Side-chain substitutions in an antibody Fv modelled against ribosomal protein S8

The starting design was an antibody Fv set against an archaeal 30S ribosomal protein S8. All structures were computed, and each effect reported here reflects a prediction about the interface rather than a measurement.

Target: MDILSDALNIIRVHKNAGKSECRVHSNKITGEVLKIMQREGYIGQFEQVTEGPSVYFVVKDIGPINDCGTIKPRAPLKAVDVSKAEEQYLPSKDFGVLIITTPKGIVTNKEIKDLKSGGRLVAFIY

Starting design: VH: EVQLQQSGAELARPGASVKLSCKASGYIFKRGPIQWVKQRPGQGLEWIGAILIDKGITRYIQNFKGKATLTADKSSSTAYMQLSSLASEDSAVYYCARIEYDEDDRLKDYWGQGTSVTVSS VL: DIVMTQSPASLSMAIGEKVTIRCITSTDIYGYLNWYQQKPGEPPKLLISEGNILQPGVPSRFSSSGYGTDFVFTIENMLSEDVADYYCLQTYRQPKTFGGGTKLEIK

Modelled complex:
């Protein structure tokens, strides 16, 4: 089971149902993706909650999300190919974000272009 | 060659609504979002939100949720911004701008002429 | 929100002098900053885009430098046609935010 894929699907389904909050399972990469989504104005605050052996994020104020999801497989991405990935997964340049994992952490398409680094595609939000 | 033609000046009473338009024309080989910017008289610029005309999808900044509503008509290549519950602080010039990237991924933008909205108290 | 602190708020310069305008950001924005010129009654005009890239048709006396949090916009050899308001804009993340502006006048 892919916790991040389930988390993004839960957020998308709740947004489409007109709900303002949801709960998703916690892991490191999901937390990093939620931080980026909050920073970019797609969700409000989120907080970690422990229920027995399980840890969840409670996501509040699901914002103006048109679509979001994971990119599978996590395809290698060279710095020179970032623009192609934007055209493939986003509805327009400068509309939405791509999430990319690198050896030094999770970054956005804007950050990876500036750092001129490679990585692996993880998710899109727009 | 790319042009953004905005609608004419609006004079409105407090509490009313106005709908501004921004018609895009000219060749665009990489389509970017139409963005909206507010400028009060003698003051700086404030970014409002964005819309993709061709797909009809929007991105609002949380601070303008409920104040501004962005829509589009793909057939006329026109973006719209409706301002609701008008107050004196909504008196401003409103610009639309379009973002484009060239073959080298270099940013360009194009601006409309602005629409003046005056809310008489 | 990313706070953009632009200075000075106004500046009077003689023709031929060097103009320096500074923009400081509250967080690292890498190279994602634009510089705009706005003349009275006109929309803003993009002069320098992300990565300090001079726009086509903009005279070479305009330049910028900086990365991260500290950015500088420069006009070498000011001309009377350069009288305008100037703004920085961060494009790193939403909401995009403008600096407070600099009114440039002839001394």
């Amino acid at each position: 089971m892919d916790i991040l894929s389930d988390a993004l699907n839960i957020i998308r389904v709740h947004k489409n149902a007109g709900k303002s909050e949801c709960r998703v399972h916690s892991n490191k990469i999901t937390g990093e993706v939620l931080k980026i989504m909050q920073r970019e104005g797609y969700i409000g605050q989120f907080e970690q909650v422990t229920e027995g052996p399980s840890v969840y994020f409670v996501v509040k104020d699901i914002g103006p999300i048109n679509d979001c999801g994971t990119i599978k497989p996590r395809a290698p991405l060279k710095a020179v190919d970032v623009s192609k990935a934007e055209e493939q997964y986003l509805p327009s340049k400068d509309f939405g974000v791509l999430i990319i994992t690198t050896p030094k952490g999770i970054v956005t398409n804007k950050e990876i272009k500036d750092l001129k680094s490679g990585g692996r595609l993880v998710a899109f939000i727009y | 060659e790319v042009q953004l033609q905005q609608s004419g000046a609006e004079l409105a009473r407090p509490g009313a609504s106005v709908k501004l338009s921004c018609k895009a024309s000219g060749y665009i080989f990489k389509r970017g979002p139409i963005q909206w910017v507010k400028q009060r008289p003698g003051q700086g610029l404030e970014w409002i939100g964005a819309i993709l005309i061709d797909k009809g999808i929007t991105r609002y900044i949380q601070n303008f949720k409920g104040k501004a509503t962005l829509t589009a008509d793909k057939s006329s290549s026109t973006a719209y911004m409706q301002l609701s519950s008008l107050a004196s602080e909504d008196s401003a010039v409103y610009y639309c701008a379009r973002i484009e990237y060239d073959e080298d991924d270099r940013l360009k933008d194009y601006w409309g002429q602005g629409t003046s909205v005056t809310v008489s108290s | 929100d990313i706070v953009m602190t632009q200075s000075p708020a106004s500046l009077s310069m003689a023709i031929g002098e060097k103009v320096t305008i500074r923009c400081i950001t509250s967080t690292d924005i890498y190279g994602y900053l634009n510089w705009y010129q706005q003349k009275p009654g006109e929309p803003p005009k993009l002069l320098i885009s992300e990565g300090n890239i001079l726009q086509p048709g903009v005279p070479s006396r305009f330049s910028s430098s900086g990365y991260g949090t500290d950015f500088v916009f420069t006009i070498e050899n000011m001309l009377s046609e350069d009288v305008a308001d100037y703004y920085c804009l961060q494009t790193y993340r939403q909401p995009k935010t403008f600096g407070g502006g600099t009114k440039l006048e002839i001394k």

Residues are numbered sequentially along each chain, and those without a VH or VL label belong to the target. VH CDR-H2 lay over P91, F95 and Y126, while CDR-H3 reached S83, K93 and D94. VL CDR-L1 faced the helix bearing K110, E111 and D114, and CDR-L3 spanned R39, D94 and K110. Each round modified the reference, the best design up to that point.

Round 1 combined VH L52->Q + VH I99->E + VL Y92->W. The leucine had rested on P91, S92 and F95, the isoleucine on D94, and the tyrosine had hydrogen-bonded to E111. Predicted binding was far weaker. No reliable pose emerged, so new contacts could not be read, though an acid placed near D94 may have been repelled.

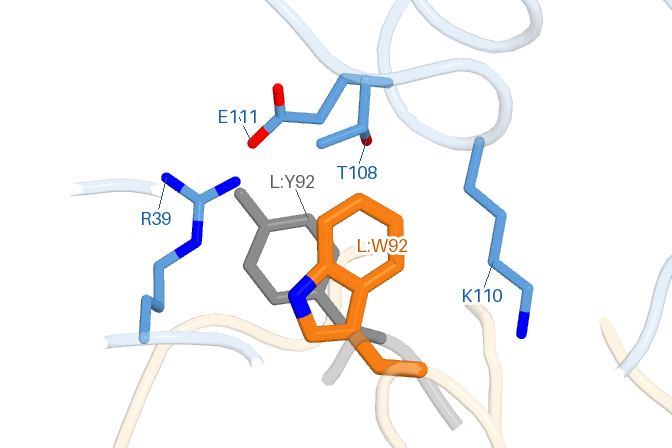
VL Y92->W near R39, K110 and E111, with the old side chain gray, the new one orange and target residues blue. In every panel, a dashed line is a polar contact in that particular model; the text counts only contacts that most of the models share.

Round 2 tried VH L52->F + VH R59->P + VL Y92->R. Besides the leucine and tyrosine contacts, this involved the arginine's hydrogen bonds to Y42 and the E40 backbone. The set was predicted to be strongly deleterious. The pose shifted, and although VH F52 kept the leucine's partners and VL R92 paired with E40, VH P59 touched only F95. Proline's inability to donate hydrogen bonds probably contributed.

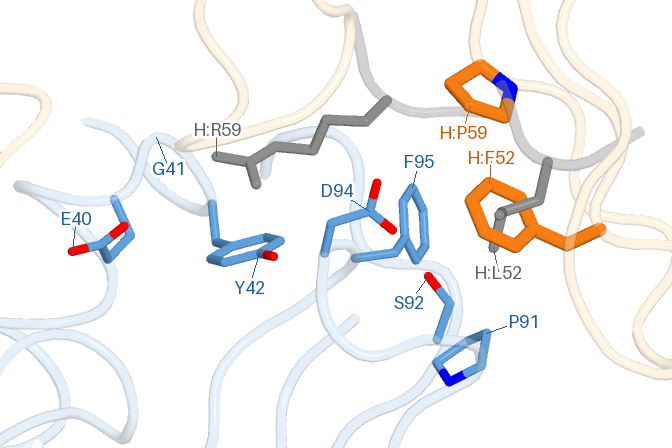
VH L52->F + VH R59->P with E40, Y42, P91 and F95.

In round 3, VH D105->E + VL Y32->L replaced an aspartate bonded to S83 and K93 and a tyrosine that lay against K110 and hydrogen-bonded to its backbone. Predicted binding weakened. The glutamate preserved both interactions, whereas the leucine retained only the packing, making the missing hydroxyl the likelier cause.

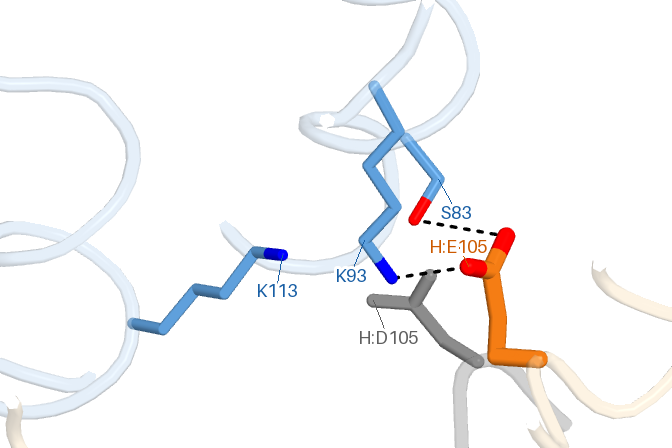
VH D105->E with S83, K93 and K113.

Round 4 introduced VH G32->D + VH P33->G + VH D105->Y, where the glycine had grazed S92, the proline had met F95 and the aspartate had held S83 and K93. This was predicted to be deleterious. None of the new residues made steady contact, and the Fv moved, losing the bond from VH R59 to E40. Removing a salt bridge and a nonpolar contact together plausibly loosened the fit.

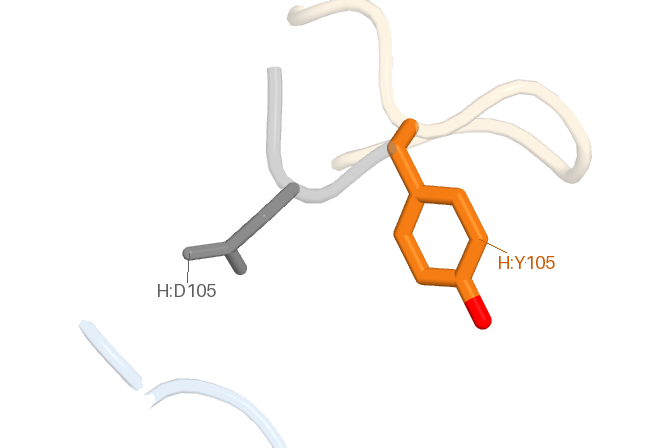
VH D105->Y, with the old binder laid onto the new pose and no target residue near enough to draw.

Round 5 paired VH P33->V + VL G31->R, at a proline touching F95 and a glycine skimming D114. Predicted binding was stronger, and this became the reference. The valine still met F95, while the arginine only brushed K113 and D114. Elsewhere, VL Y92 gained contact with K110, and VH K30 lost a salt bridge to E87. A positive charge near D114 may have helped, but the contacts gave no clear explanation.

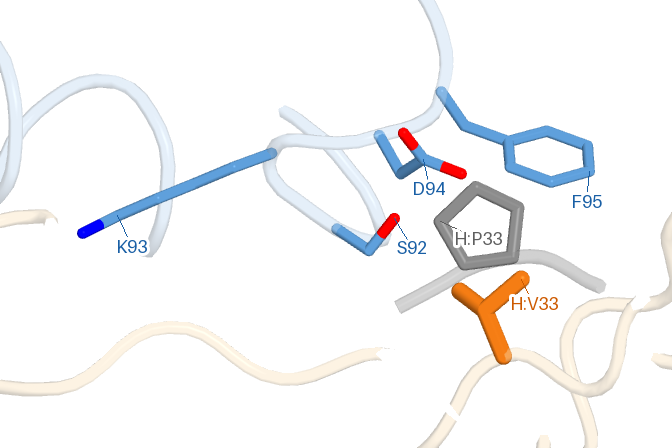
VH P33->V beside S92, K93, D94 and F95.

Round 6 made VH D102->E + VL Y92->H + VL K96->M. The aspartate had scarcely reached K93, the tyrosine had hydrogen-bonded to E40, K110 and E111, and the lysine had formed a salt bridge with D94. The result was much weaker predicted binding. The glutamate stayed marginal, the histidine merely leaned on E111, and the methionine hardly met D94. Depriving that acid of its countercharge was a likely cost.

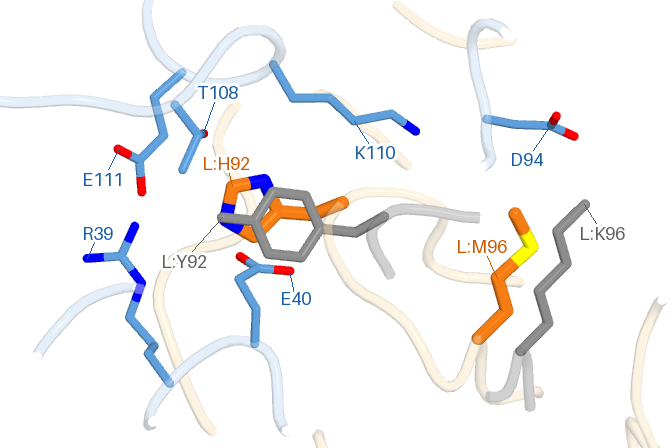
VL Y92->H + VL K96->M with E40, D94, K110 and E111.

In round 7, VH Y101->F + VL Y32->R exchanged the tyrosines lying against K93 and K110, respectively. The pair was predicted to be deleterious. Phenylalanine maintained the K93 contact, but arginine gave up the K110 packing and backbone bond and sat near K113, where like charges probably repelled.

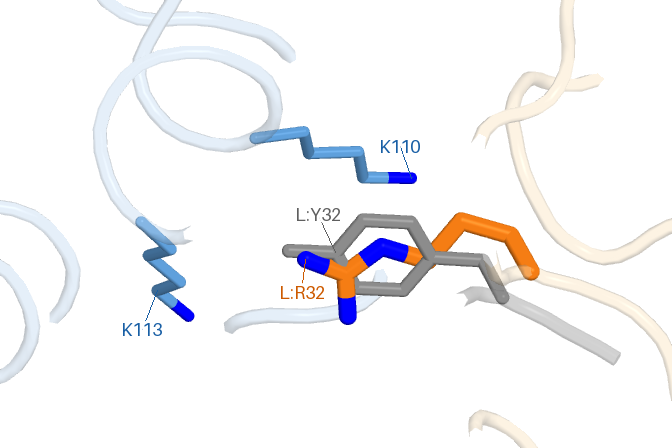
VL Y32->R with K110 and K113.

Round 8 tested VL Y30->W + VL Y32->I, the former tyrosine having rested on E111 and the latter having gripped K110. Predicted binding was weaker. Tryptophan spread across E111, D114 and L115, and isoleucine still touched K110, but both VL 32 and VL Y92 lost their bonds to the K110 backbone. Broader packing and new contacts elsewhere apparently did not compensate.

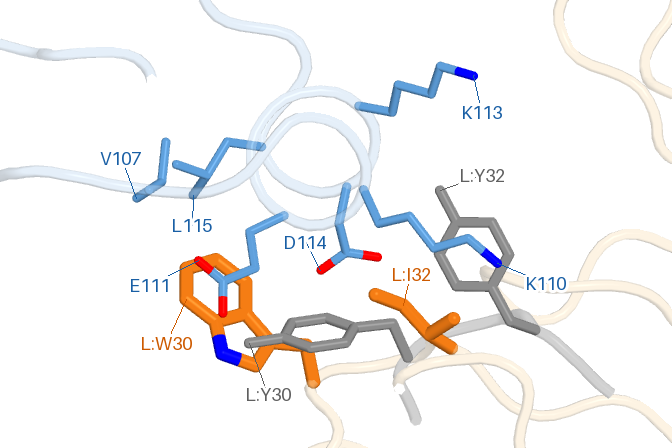
VL Y30->W + VL Y32->I with K110, E111, D114 and L115.

Round 9 brought VH K55->Y + VH I57->Y. The lysine had only skirted P91 and Y126, while the isoleucine had lain against N66, F95 and Y126. These substitutions were predicted to be beneficial and were carried forward. Both rings packed on P91, and VH Y57 also kept the isoleucine's partners. Broad aromatic faces probably covered this proline and aromatic patch more fully.

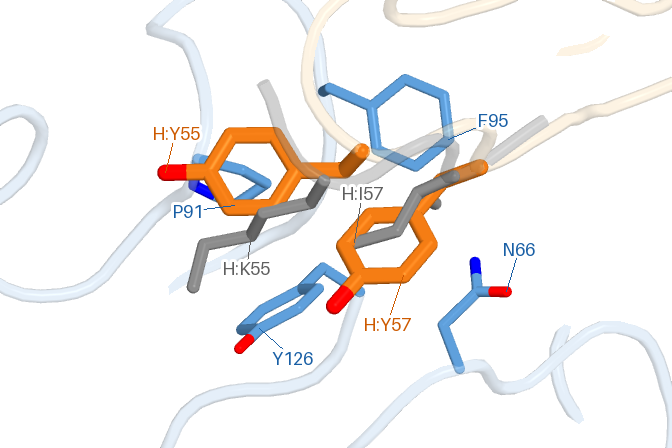
VH K55->Y + VH I57->Y with N66, P91, F95 and Y126.

In round 10, VH T58->S + VL Y92->L altered a threonine glancing off N66 and F95 and a tyrosine bonded to K110 and E111. The change was predicted to be roughly neutral, and the reference stayed. Both new residues made only faint contact, while VH V33 and VH R59 gained packing on F95 and Y42. The hydrogen bonds of VL Y92 thus seemed dispensable here, cautioning against blaming their loss for earlier results.

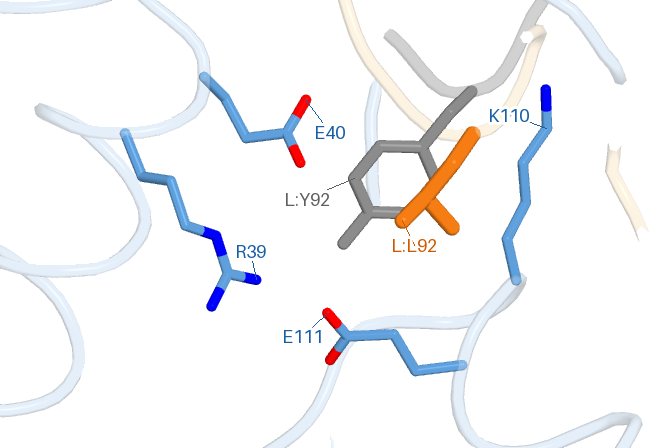
VL Y92->L with R39, E40, K110 and E111.

Round 11 combined VH L52->R + VH I99->V + VL Y32->V. The old residues had, in order, covered P91 and F95, grazed D94 and bonded to K110. Predicted binding became far weaker. VH V99 packed on D94 and VH R52 bonded to the P91 backbone, but the arginine left F95, VH Y55 left P91, and VL V32 hardly reached K110. Disturbing both the nonpolar patch and the K110 contact could explain the size of the loss.

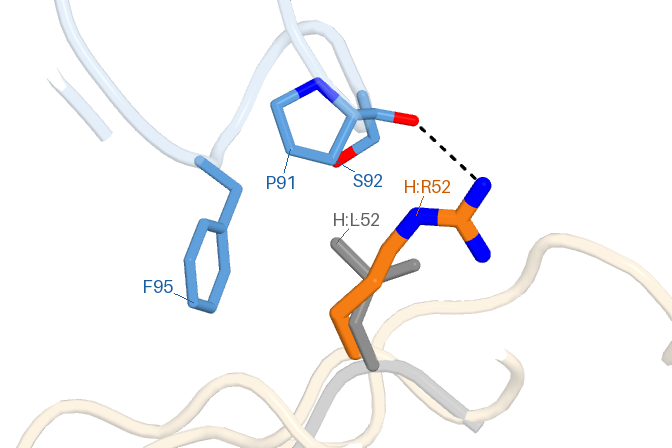
VH L52->R with P91, S92 and F95.

Round 12 used VL Y30->F + VL Y32->P, replacing tyrosines that had lain on E111 and D114 and on K110, respectively. A strongly deleterious effect was predicted. Phenylalanine made only glancing contact and proline no steady contact. Proline may also have reshaped CDR-L1, drawing it away from the helix.

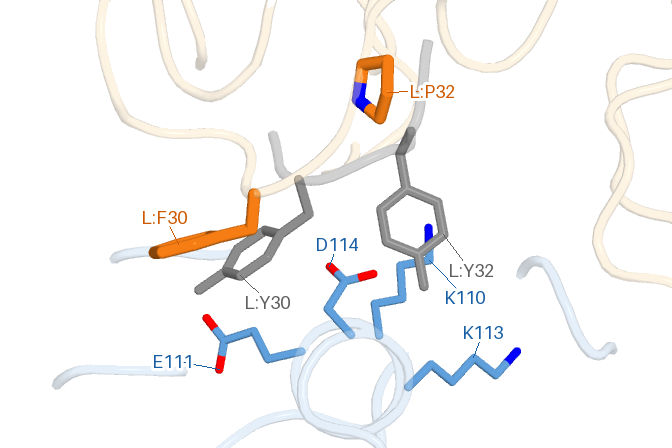
VL Y30->F + VL Y32->P with K110, E111, K113 and D114.

Round 13 applied VH T58->A + VL R31->L + VL T91->A. The VH threonine was peripheral, the arginine by now formed a salt bridge with D114, and the VL threonine bonded to K110 through backbone. Predicted binding was weaker. VH A58 remained peripheral and VL A91 kept the bond, but leucine scarcely touched D114, pointing to the lost charge pair.

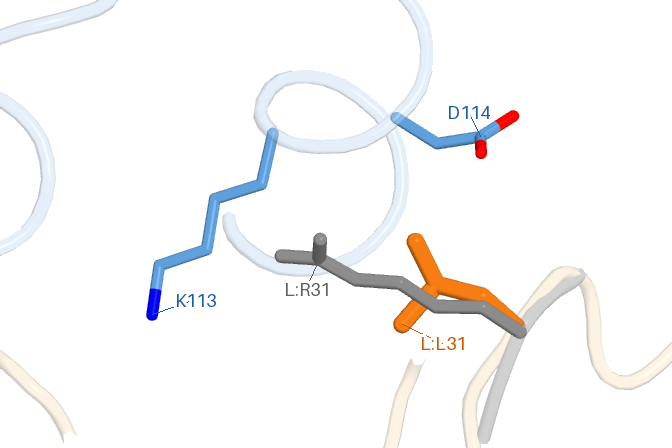
VL R31->L with K113 and D114.

Round 14 tried VH F29->N + VL P95->L + VL K96->R. Only the lysine had held a steady contact, its salt bridge to D94. Predicted binding was stronger, making this the reference. The asparagine stayed off the target, the leucine brushed E40, and the arginine kept the bridge despite lying near the like-charged K110. VH R31 gained a backbone bond to S92 and VL Y92 a bond to R39, while some other contacts faded. Small loop adjustments may have been responsible, but no single substitution could be credited.

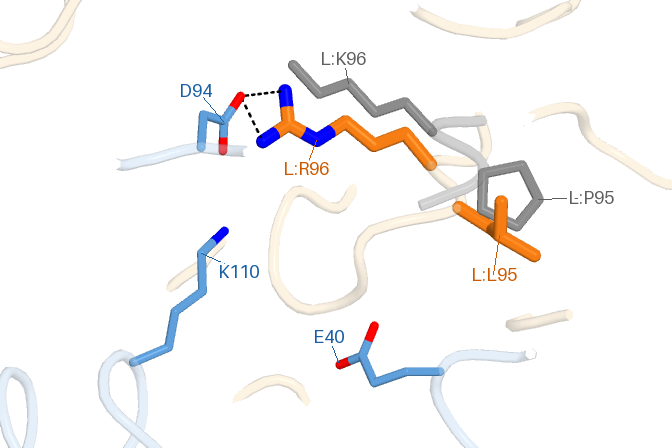
VL P95->L + VL K96->R with E40, D94 and K110.

This design, carrying the substitutions of rounds 5, 9 and 14, was the best overall, with a confidently modelled interface and far stronger predicted binding than the start.

Final design: VH: EVQLQQSGAELARPGASVKLSCKASGYINKRGVIQWVKQRPGQGLEWIGAILIDYGYTRYIQNFKGKATLTADKSSSTAYMQLSSLASEDSAVYYCARIEYDEDDRLKDYWGQGTSVTVSS VL: DIVMTQSPASLSMAIGEKVTIRCITSTDIYRYLNWYQQKPGEPPKLLISEGNILQPGVPSRFSSSGYGTDFVFTIENMLSEDVADYYCLQTYRQLRTFGGGTKLEIK

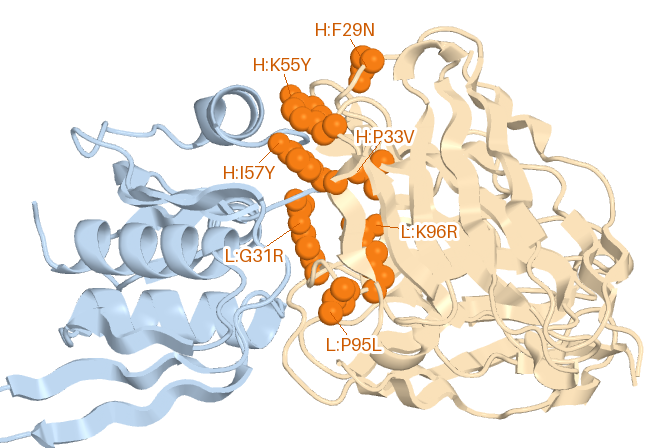
The final complex, with the target pale blue, the binder pale orange and side chains differing from the start as orange spheres.

Because substitutions always came in groups, the preferences of single positions remained inferences. Over P91, F95 and Y126, the predictions favored tyrosines at VH 55 and 57 beside leucine at VH 52, with valine at VH 33 near F95. They favored complementary charges around that patch: arginine at VL 31 for D114, a basic residue, best seen as arginine, at VL 96 for D94, and an acid at VH 105 for K93. Hydrogen-bond donors mattered at VH R59, facing E40 and Y42, and most consistently at VL Y32, facing the K110 backbone. VH 58 and VL 92 tolerated serine and leucine together. The predictions argued against replacing VL Y32 or VH L52, putting proline at VH 59, or leaving D94 and D114 with nonpolar side chains in place of their basic partners.